Antibody recognition of a Sphingomonas DUF1905 protein

An antibody that approaches this site meets aromatic rings and prolines on a set of strands, bordered by loops rich in glycine and basic residues. The chemical problem is to cover nonpolar surface while accommodating the charges and backbone groups around it. The target is a DUF1905 domain-containing protein from an unclassified Sphingomonas, and the sequence may represent one domain of it. All structures and binding effects here are inferred by computation, not observed.

Target: MTDSDDPTHEFETALWRWTPEPPAKGSWHFVTIDGEAADAIRALGFERRMLGGARGFGAVRLRASVNGVPFETSAFPQKESGGYLLPVKAAVRKAAGVGEGDLVTIGLWA

Starting antibody Fv: VH: EVQLVESGGGLVQPGGSLRLSCAASGFDILLASIHWVRQAPGKGLEWVASIRPFFGLTSYADSVKGRFTISADTSKNTAYLQMNSLRAEDTAVYYCARIVDSEDDDDETRIYWGQGTLVTVSS VL: DIQMTQSPSSLSASVGDRVTITCRASQSIGNGLAWYQQKPGKAPKLLIYSDSDQASGVPSRFSGSRSGTDFTLTISSLQPEDFATYYCQQTGHDLLTFGQGTKVEIK

Predicted structure:
């Protein structure tokens, strides 16, 4: 069965890194999702809550791409802005050849 | 070395309250998701509640929603499960578990479990 | 809630046998499925995550696979230490539900 191979939303944004205050270790790499793309993610999350009874987190699992490199992940809500943060794990960054500060093309299937 | 140590279990009457603690070491709970999972005697595993401190997000199983509250004190690197209005069916070993969402490639372990703490709700 | 239907509830097998255990999700969870081994009196041990990725230190005889919403744990050659109860867990949605468990007994 053929699905659309094209993302439903595509946009360019900056990949950014968050690190905790020392002595904590680790980091996250995110892209911020706003506007119509965020609305689509929210609608997808609502649809799934209607079907599956999901409760609590508000995170939405979805198919995404970074510079054409596909992956699945969860988009996490930013309650104050109404937008989402999309983590981009190290394996995906390596495959896409991207890092902190780079402008990247994000595809979403929302 | 990643460790999770549960404490606070014990015997309590129906309608009573207990607070469980999950002390973490070897990682920062701010960047993790922490879960409480319980297992009644002779039964399977049941997810209870989760917290993602970085995002300020919590979630609960239907069976405990409104009675249990998960929280975290990142300064103590400890998660908590406040259990109120306890019922006999809440009797179980309670495990805390970490599911690692870390983006670091060198973290090959995804889920860590504590050894559990027994909660018995009996008249 | 997402239902995880695990089967069989128990099985008996001989050392060296190929054993399969299945879980079916009531709706799509993508690759968000983990498999655990639990021995009596012990906490569960992660075997497989993301439907097919082996956890560190897990013997190669353990493998996972997916067909749609059907997930399979395979033990290619059962060993005496594999006597345990096995659980699947969906990790693709907010509610982290478990299957009912499969007790594997050595003949």
């Amino acid at each position: 069965m053929t699905d659309s191979d094209d993302p439903t939303h595509e946009f360019e944004t900056a990949l950014w890194r968050w690190t905790p205050e020392p002595p904590a270790k680790g980091s996250w790499h995110f892209v911020t999702i706003d506007g119509e793309a965020a609305d689509a993610i929210r609608a997808l999350g609502f649809e799934r809550r209607m079907l599956g009874g999901a409760r609590g987190f508000g995170a939405v699992r979805l198919r995404a791409s970074v510079n054409g490199v596909p992956f699945e992940t969860s988009a996490f809500p930013q309650k104050e802005s109404g937008g989402y943060l999309l983590p981009v794990k190290a394996a995906v960054r390596k495959a896409a050849g991207v890092g902190e500060g780079d402008l990247v093309t994000i595809g979403l299937w929302a | 070395e990643v460790q999770l140590v549960e404490s606070g279990g014990g015997l309590v009457q129906p309608g009573g309250s207990l607070r469980l603690s999950c002390a973490a070491s070897g990682f920062d709970i701010l960047l993790a998701s922490i879960h409480w999972v319980r297992q009644a005697p002779g039964k399977g595993l049941e997810w209870v509640a989760s917290i993602r401190p970085f995002f300020g997000l919590t979630s609960y199983a239907d069976s405990v929603k409104g009675r249990f509250t998960i929280s975290a004190d990142t300064s103590k690197n400890t998660a908590y499960l406040q259990m109120n209005s306890l019922r006999a069916e809440d009797t179980a070993v309670y495990y805390c578990a970490r599911i690692v969402d870390s983006e670091d490639d060198d973290d090959e372990t995804r889920i860590y479990w504590g050894q559990g703490t027994l909660v018995t709700v009996s008249s | 809630d997402i239902q995880m239907t695990q089967s069989p509830s128990s099985l008996s097998a001989s050392v060296g046998d190929r054993v399969t255990i299945t879980c079916r999700a009531s709706q799509s969870i993508g690759n968000g499925l983990a498999w655990y081994q639990q021995k009596p009196g012990k906490a569960p041990k992660l075997l497989i995550y993301s439907d097919s990725d082996q956890a560190s230190g897990v013997p190669s005889r353990f493998s996972g696979s997916r067909s749609g919403t059907d997930f399979t744990l395979t033990i290619s050659s059962l060993q005496p230490e594999d006597f345990a109860t096995y659980y699947c867990q969906q990790t693709g949605h907010d509610l982290l539900t478990f299957g009912q468990g499969t007790k594997v007994e050595i003949k």

H: and L: mark the antibody's heavy and light chains, and residues without a prefix belong to the target. Numbering is sequential along each chain and follows no antibody convention.

At the outset, CDR-H1 and CDR-H2 lie against W18, W28, F30, F57 and F76, CDR-H3 reaches W28 and K89, and CDR-L3 meets the loop around R55. Each step modifies the best design so far. Contacts vary somewhat between models, even for unchanged residues.

1. H:E103Y replaces a CDR-H3 glutamate that rests against W28 and K89. Relative to the starting design, the substitution is predicted to benefit binding, and it is kept. The tyrosine retains W28, leaves K89 and reaches F76 and P87, while H:L31 loses contact with G26. An aromatic ring probably complements these nonpolar neighbours better than a carboxylate, which is costly to strip of water.

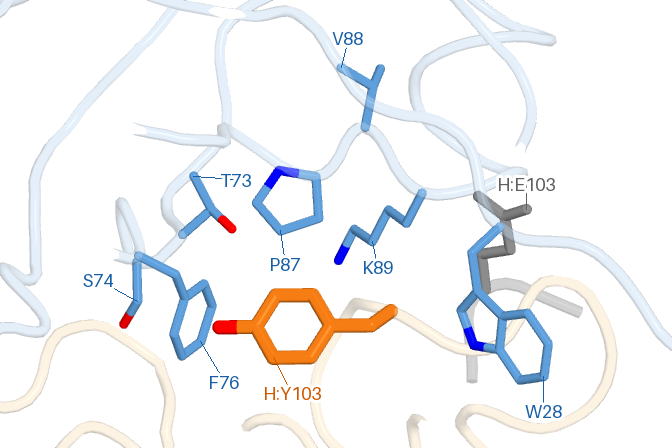
H:E103Y among W28, F76, P87 and K89, with the old side chain gray, the new one orange and the target's residues blue. These views use one predicted model apiece and draw its polar contacts as dashes; the text counts only contacts that most of the models share.

2. H:L57R puts a long, charged side chain in place of a CDR-H2 leucine that lies on P77. The computed effect is a severe impairment, and the leucine stays. The variant has no dependable pose, so its contacts cannot be read. A guanidinium group may be both too large and too polar for the space the leucine fills.

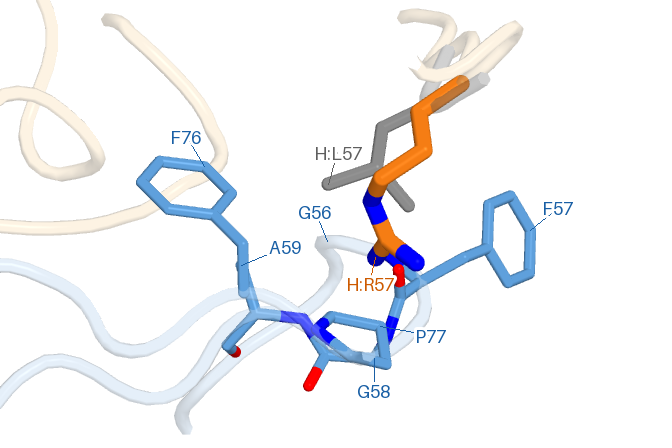
H:L57R near F57, F76 and P77, with the variant laid onto the earlier design's pose.

3. H:T58F alters the next CDR-H2 residue, a threonine that only grazes F57. Relative to the best design so far, predicted binding persists essentially unchanged, and the substitution is not adopted. The phenylalanine finds no consistent partner, although H:S59 now meets F57. Added nonpolar surface seems to offer little when it does not reach the target.

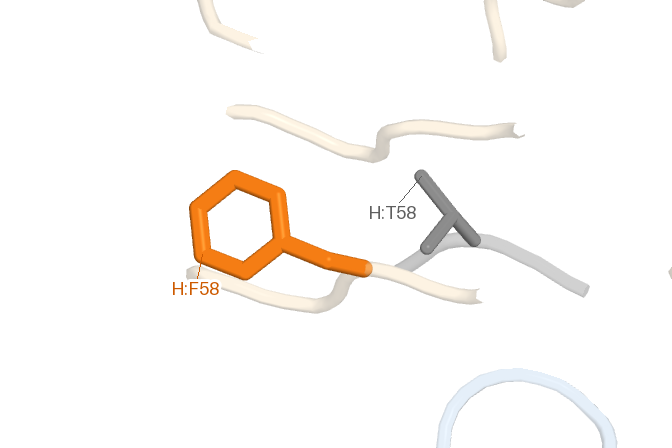
H:T58F, with no target residue close enough to be drawn.

4. H:E108Q removes the charge from a CDR-H3 glutamate that has no stable contact with the target. The comparison predicts roughly equivalent binding, so the glutamate remains. The glutamine just brushes K25, and H:S59 again settles against F57. This position appears too peripheral for the choice between acid and amide to matter.

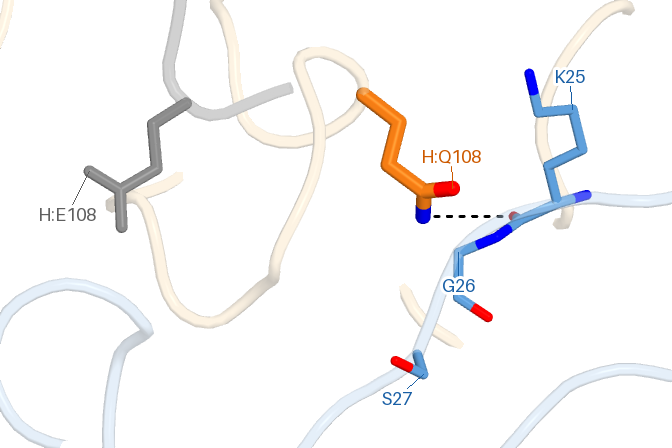
H:E108Q near K25, G26 and S27, with the old binder laid onto the new pose.

5. H:Y103R and L:D94L are made together. The tyrosine lies against W28, F76 and P87, and the CDR-L3 aspartate against G56. With both in place, the target is predicted to be engaged less well than by the best design so far, and neither is kept. The new pose is uncertain. Losing the ring from its nonpolar surroundings is a plausible cause, but so is losing the aspartate, and the pair cannot be separated.

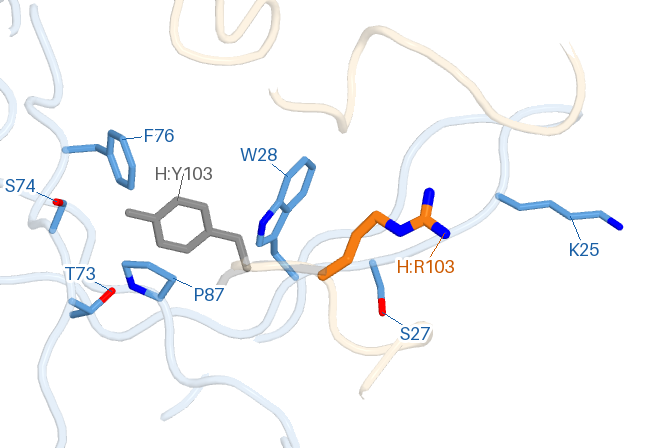
H:Y103R, with W28, F76 and P87 among the surrounding target residues.

6. H:F55E exchanges a CDR-H2 phenylalanine, seated on F30, F76 and L85, for an acid. The predicted outcome is a large loss of binding, and the phenylalanine is retained. No reliable pose emerges. In the earlier arrangement, glutamate would give up the ring's packing and bring a charge among hydrocarbon side chains that cannot compensate it, which probably explains the loss.

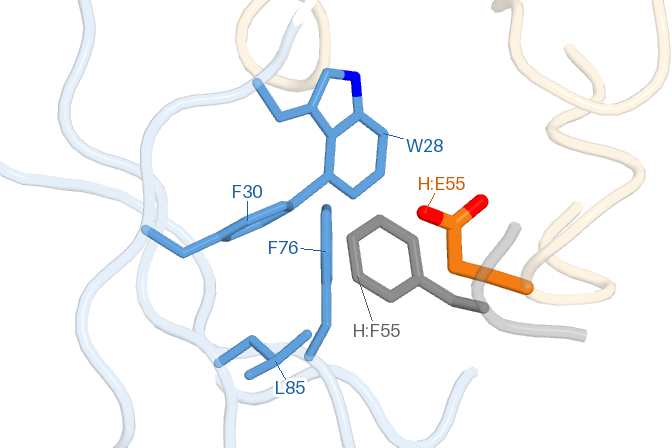
H:F55E beside W28, F30, F76 and L85.

7. H:S102T adds a methyl group to a CDR-H3 serine in marginal contact with K89. The substitution is predicted to be neutral for binding and is set aside. The threonine makes equally marginal contact with R61. Neither side chain is closely enclosed by the target, so the methyl group presumably has little to pack against.

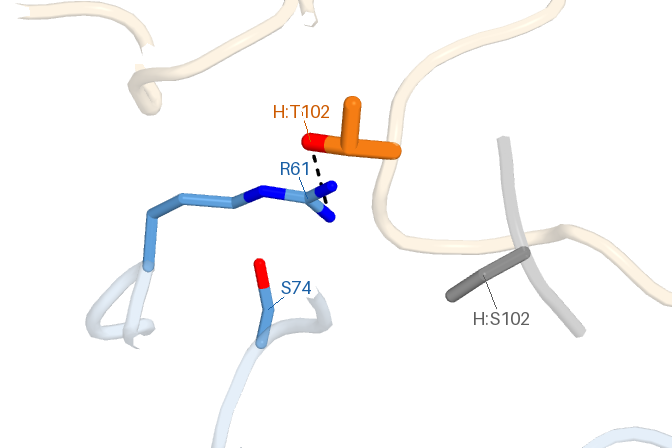
H:S102T near R61 and S74, with the old binder laid onto the new pose.

8. H:D104S shortens and neutralizes a CDR-H3 aspartate that skims W28. The calculation indicates a probable improvement, and the serine joins H:Y103 in the best design so far. It now rests properly against W28. A small, uncharged side chain may approach the indole more easily than a strongly hydrated carboxylate.

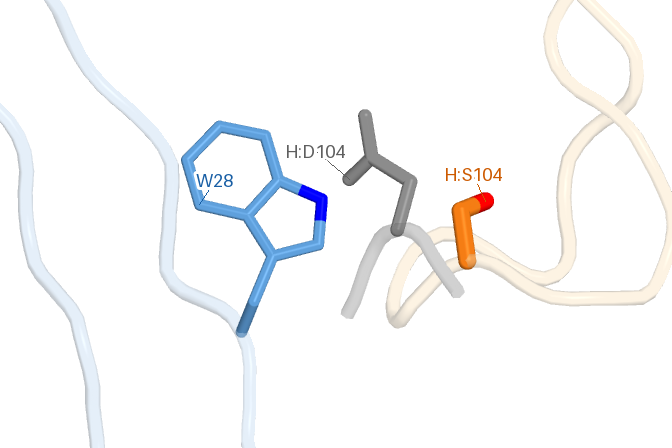
H:D104S next to W28.

9. L:H93Y enlarges a CDR-L3 histidine that lies just within reach of R61. Predicted binding holds about level with the best design so far, and the histidine stays. The tyrosine does pack against R61, as aromatic rings often do with arginine. The closer contact brings no evident gain, perhaps because it only repays the cost of displacing water and restraining the arginine.

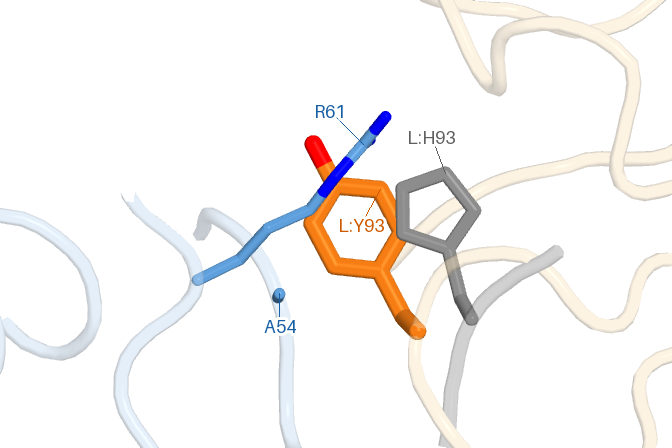
L:H93Y near A54 and R61.

10. H:F54I and H:L57E change CDR-H2 at a phenylalanine that covers W18 and F30 and a leucine that here touches F57 and P77. The pair is computed to bind far worse than the best design so far and is discarded. The variant cannot be placed with confidence. Charge at H:57 is suspect, given step 2, but removing the ring at H:54 could also be responsible.

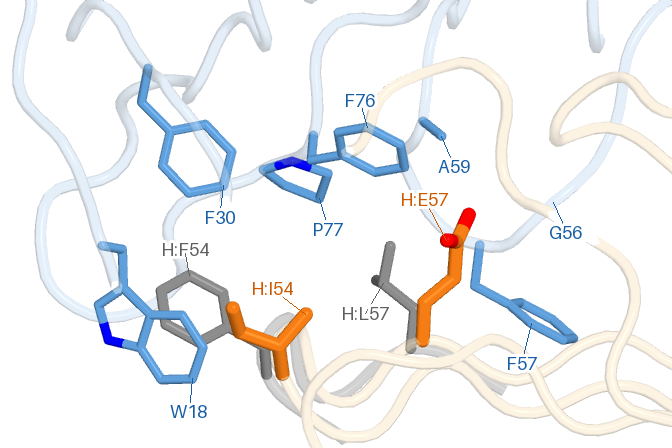
H:F54I and H:L57E, with W18, F30, F57, F76 and P77 nearby.

11. H:L57I replaces the same leucine, still against F57 and P77, with its isomer. With isoleucine in place, the target is predicted to be held less well, so leucine is retained. The new side chain touches F76 and P77 but not F57. H:R52 also loses F57, and L:D1 loses its packing and salt bridge with R55, while H:L31 gains G26 and L:L95 gains A54. Because size and polarity hardly change, the likely cause is shape: branching nearer the backbone seems to disturb the fit around F57.

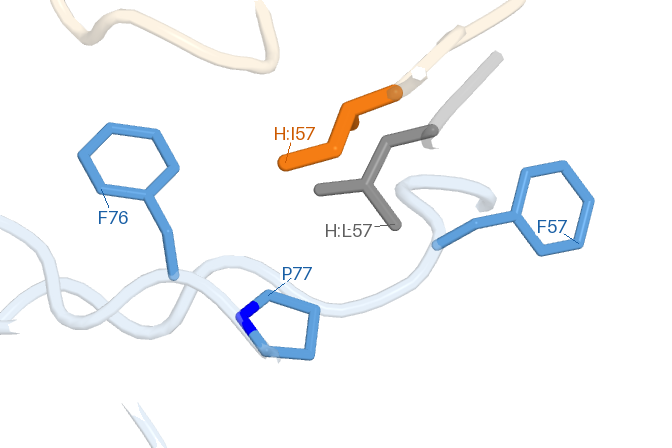
H:L57I beside F57, F76 and P77.

12. L:D94T and L:L95I introduce β-branched residues into CDR-L3, where the aspartate lies on F57 and the leucine on R55 and G56. The expected outcome is a large loss of binding, and both are dropped. The pose is too uncertain to interpret. Adjacent branched residues might distort the loop, or the missing charge might matter, but neither substitution can be singled out.

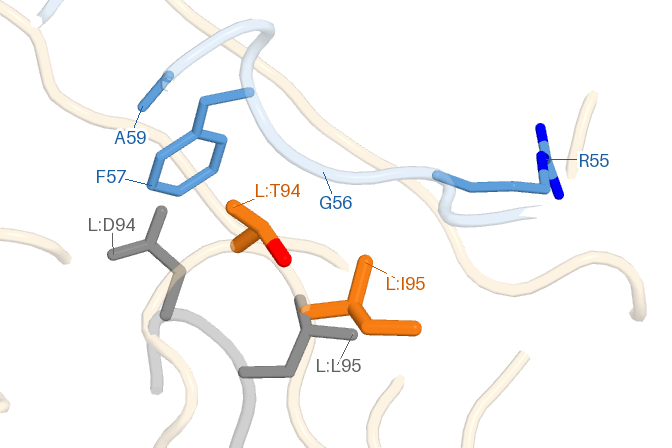
L:D94T and L:L95I near R55, G56, F57 and A59.

13. H:L30I changes a CDR-H1 leucine that sits on W18, and L:G92L adds a side chain to a CDR-L3 glycine that scarcely reaches R61. Together they are predicted to benefit binding, and both are carried forward. The isoleucine keeps W18, the new leucine still only grazes R61, and H:L31 regains G26. These small differences do not explain the gain or show which substitution supplies it.

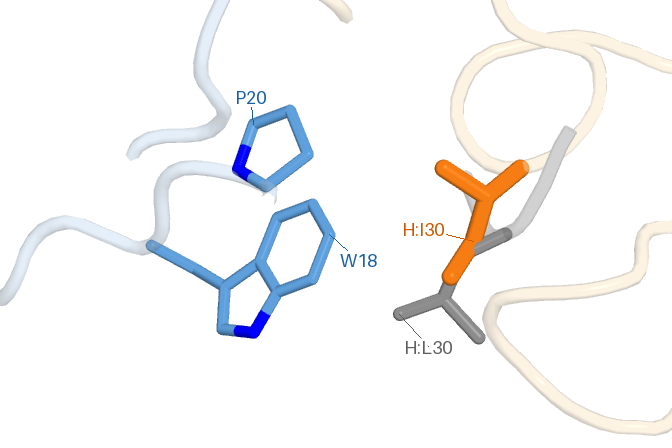
H:L30I beside W18 and P20.

14. H:L57Y offers an aromatic ring in place of the leucine, which now contacts F57, F76 and P77. The prediction is a severe impairment, and leucine stays again. The tyrosine keeps those partners and adds a hydrogen bond to the P77 backbone, but H:F55 loses L85 and H:S59 loses G56. The larger ring may push its neighbours out of place. With the arginine and isoleucine variants, this suggests a space closely matched to leucine.

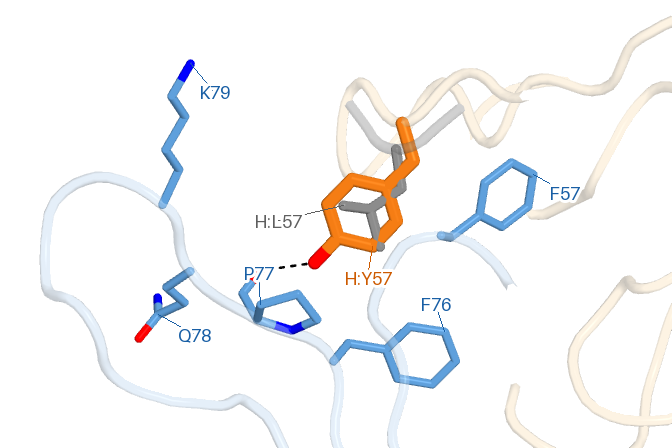
H:L57Y near F57, F76, P77, Q78 and K79.

15. L:D94Q lengthens and neutralizes an aspartate that lightly touches R55, G56, F57, A59, R61 and S74. Relative to the best design so far, predicted binding deteriorates sharply, and the aspartate is kept. The glutamine forms a hydrogen bond to the A59 backbone, but L:D1 loses its backbone hydrogen bond with G52 and its packing on R55. A short acid may suit this arginine-flanked loop better than its light contacts imply. Steps 5 and 12 agree, although only this step changes L:D94 alone.

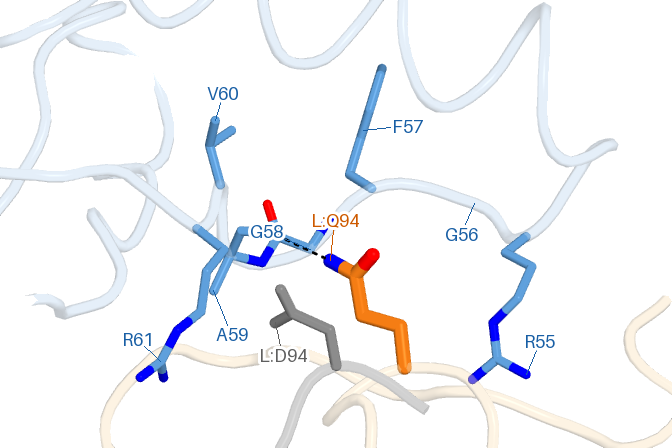
L:D94Q beside R55, F57, A59 and R61.

16. H:R52Y replaces a CDR-H2 arginine that lies against F57 and F76. The comparison predicts better binding, and the tyrosine is adopted. It keeps both phenylalanines and adds W28. H:F54 also gains W28, and new hydrogen bonds involving backbone atoms link H:I30 to W28 and H:S102 to K89, although H:L31 leaves W18. A neutral ring probably fills this aromatic cluster at a lower desolvation cost than arginine.

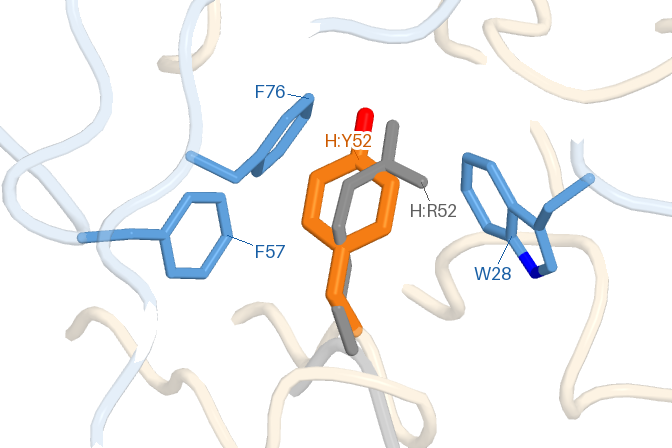
H:R52Y among W28, F57 and F76.

17. H:Y103W enlarges a tyrosine that now packs against W28, T73, S74, F76 and P87 and forms hydrogen bonds with R61 and S74. With tryptophan in place, the target is predicted to be engaged less well, and the tyrosine remains. The indole keeps W28, F76 and P87 but loses T73 and the polar links. H:S50 releases F57 and H:S102 loses its bond to K89, while H:L31 gains W18 and L:H93 gains S74. The position seems to favor tyrosine's combination of a ring and a hydroxyl over a larger aromatic surface.

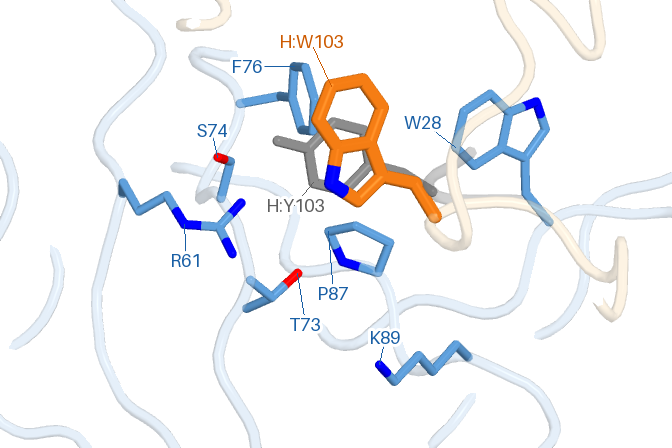
H:Y103W among W28, R61, S74, F76 and P87.

The best design overall comes from step 16 and carries H:L30I, H:R52Y, H:E103Y, H:D104S and L:G92L. It is predicted to bind far better than the starting antibody, and its interface is modelled with confidence.

Final antibody Fv: VH: EVQLVESGGGLVQPGGSLRLSCAASGFDIILASIHWVRQAPGKGLEWVASIYPFFGLTSYADSVKGRFTISADTSKNTAYLQMNSLRAEDTAVYYCARIVDSYSDDDETRIYWGQGTLVTVSS VL: DIQMTQSPSSLSASVGDRVTITCRASQSIGNGLAWYQQKPGKAPKLLIYSDSDQASGVPSRFSGSRSGTDFTLTISSLQPEDFATYYCQQTLHDLLTFGQGTKVEIK

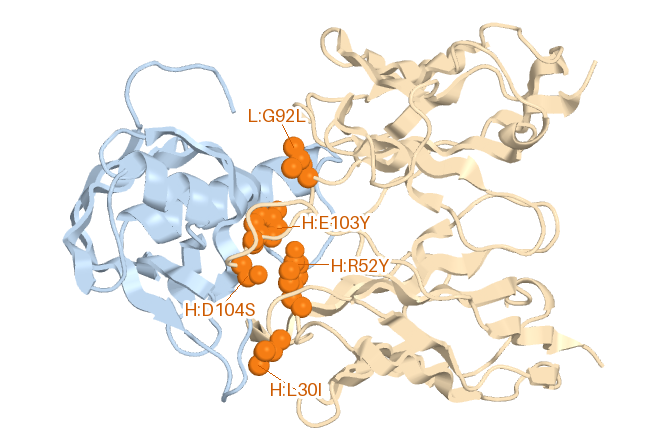
The whole final complex, with the target pale blue, the binder pale orange and the side chains that differ from the start as orange spheres.

The predictions favor a binder that covers W28, F30, F57 and F76 with uncharged side chains of closely matched shape. Tyrosine at H:52, phenylalanine at H:55 and leucine at H:57 carry this core, supported by H:F54, H:I30 and H:L31 toward W18 and P20. Tyrosine at H:103 joins ring packing to hydrogen bonds with R61 and S74, and small, neutral serine suits H:104 beside W28.

Acids belong at the basic rim. Aspartate is favored at L:94, and the final model pairs L:D1 with R55 and H:D105 with R93, although neither salt bridge is tested by substitution. The changes tried at H:58, H:102, H:108 and L:93 make little predicted difference. The predictions disfavor charge at H:55 or H:57, altered branching or added bulk at H:57, tryptophan at H:103 and replacement of L:D94. A new hydrogen bond is not enough to recommend a substitution when neighbouring contacts are lost.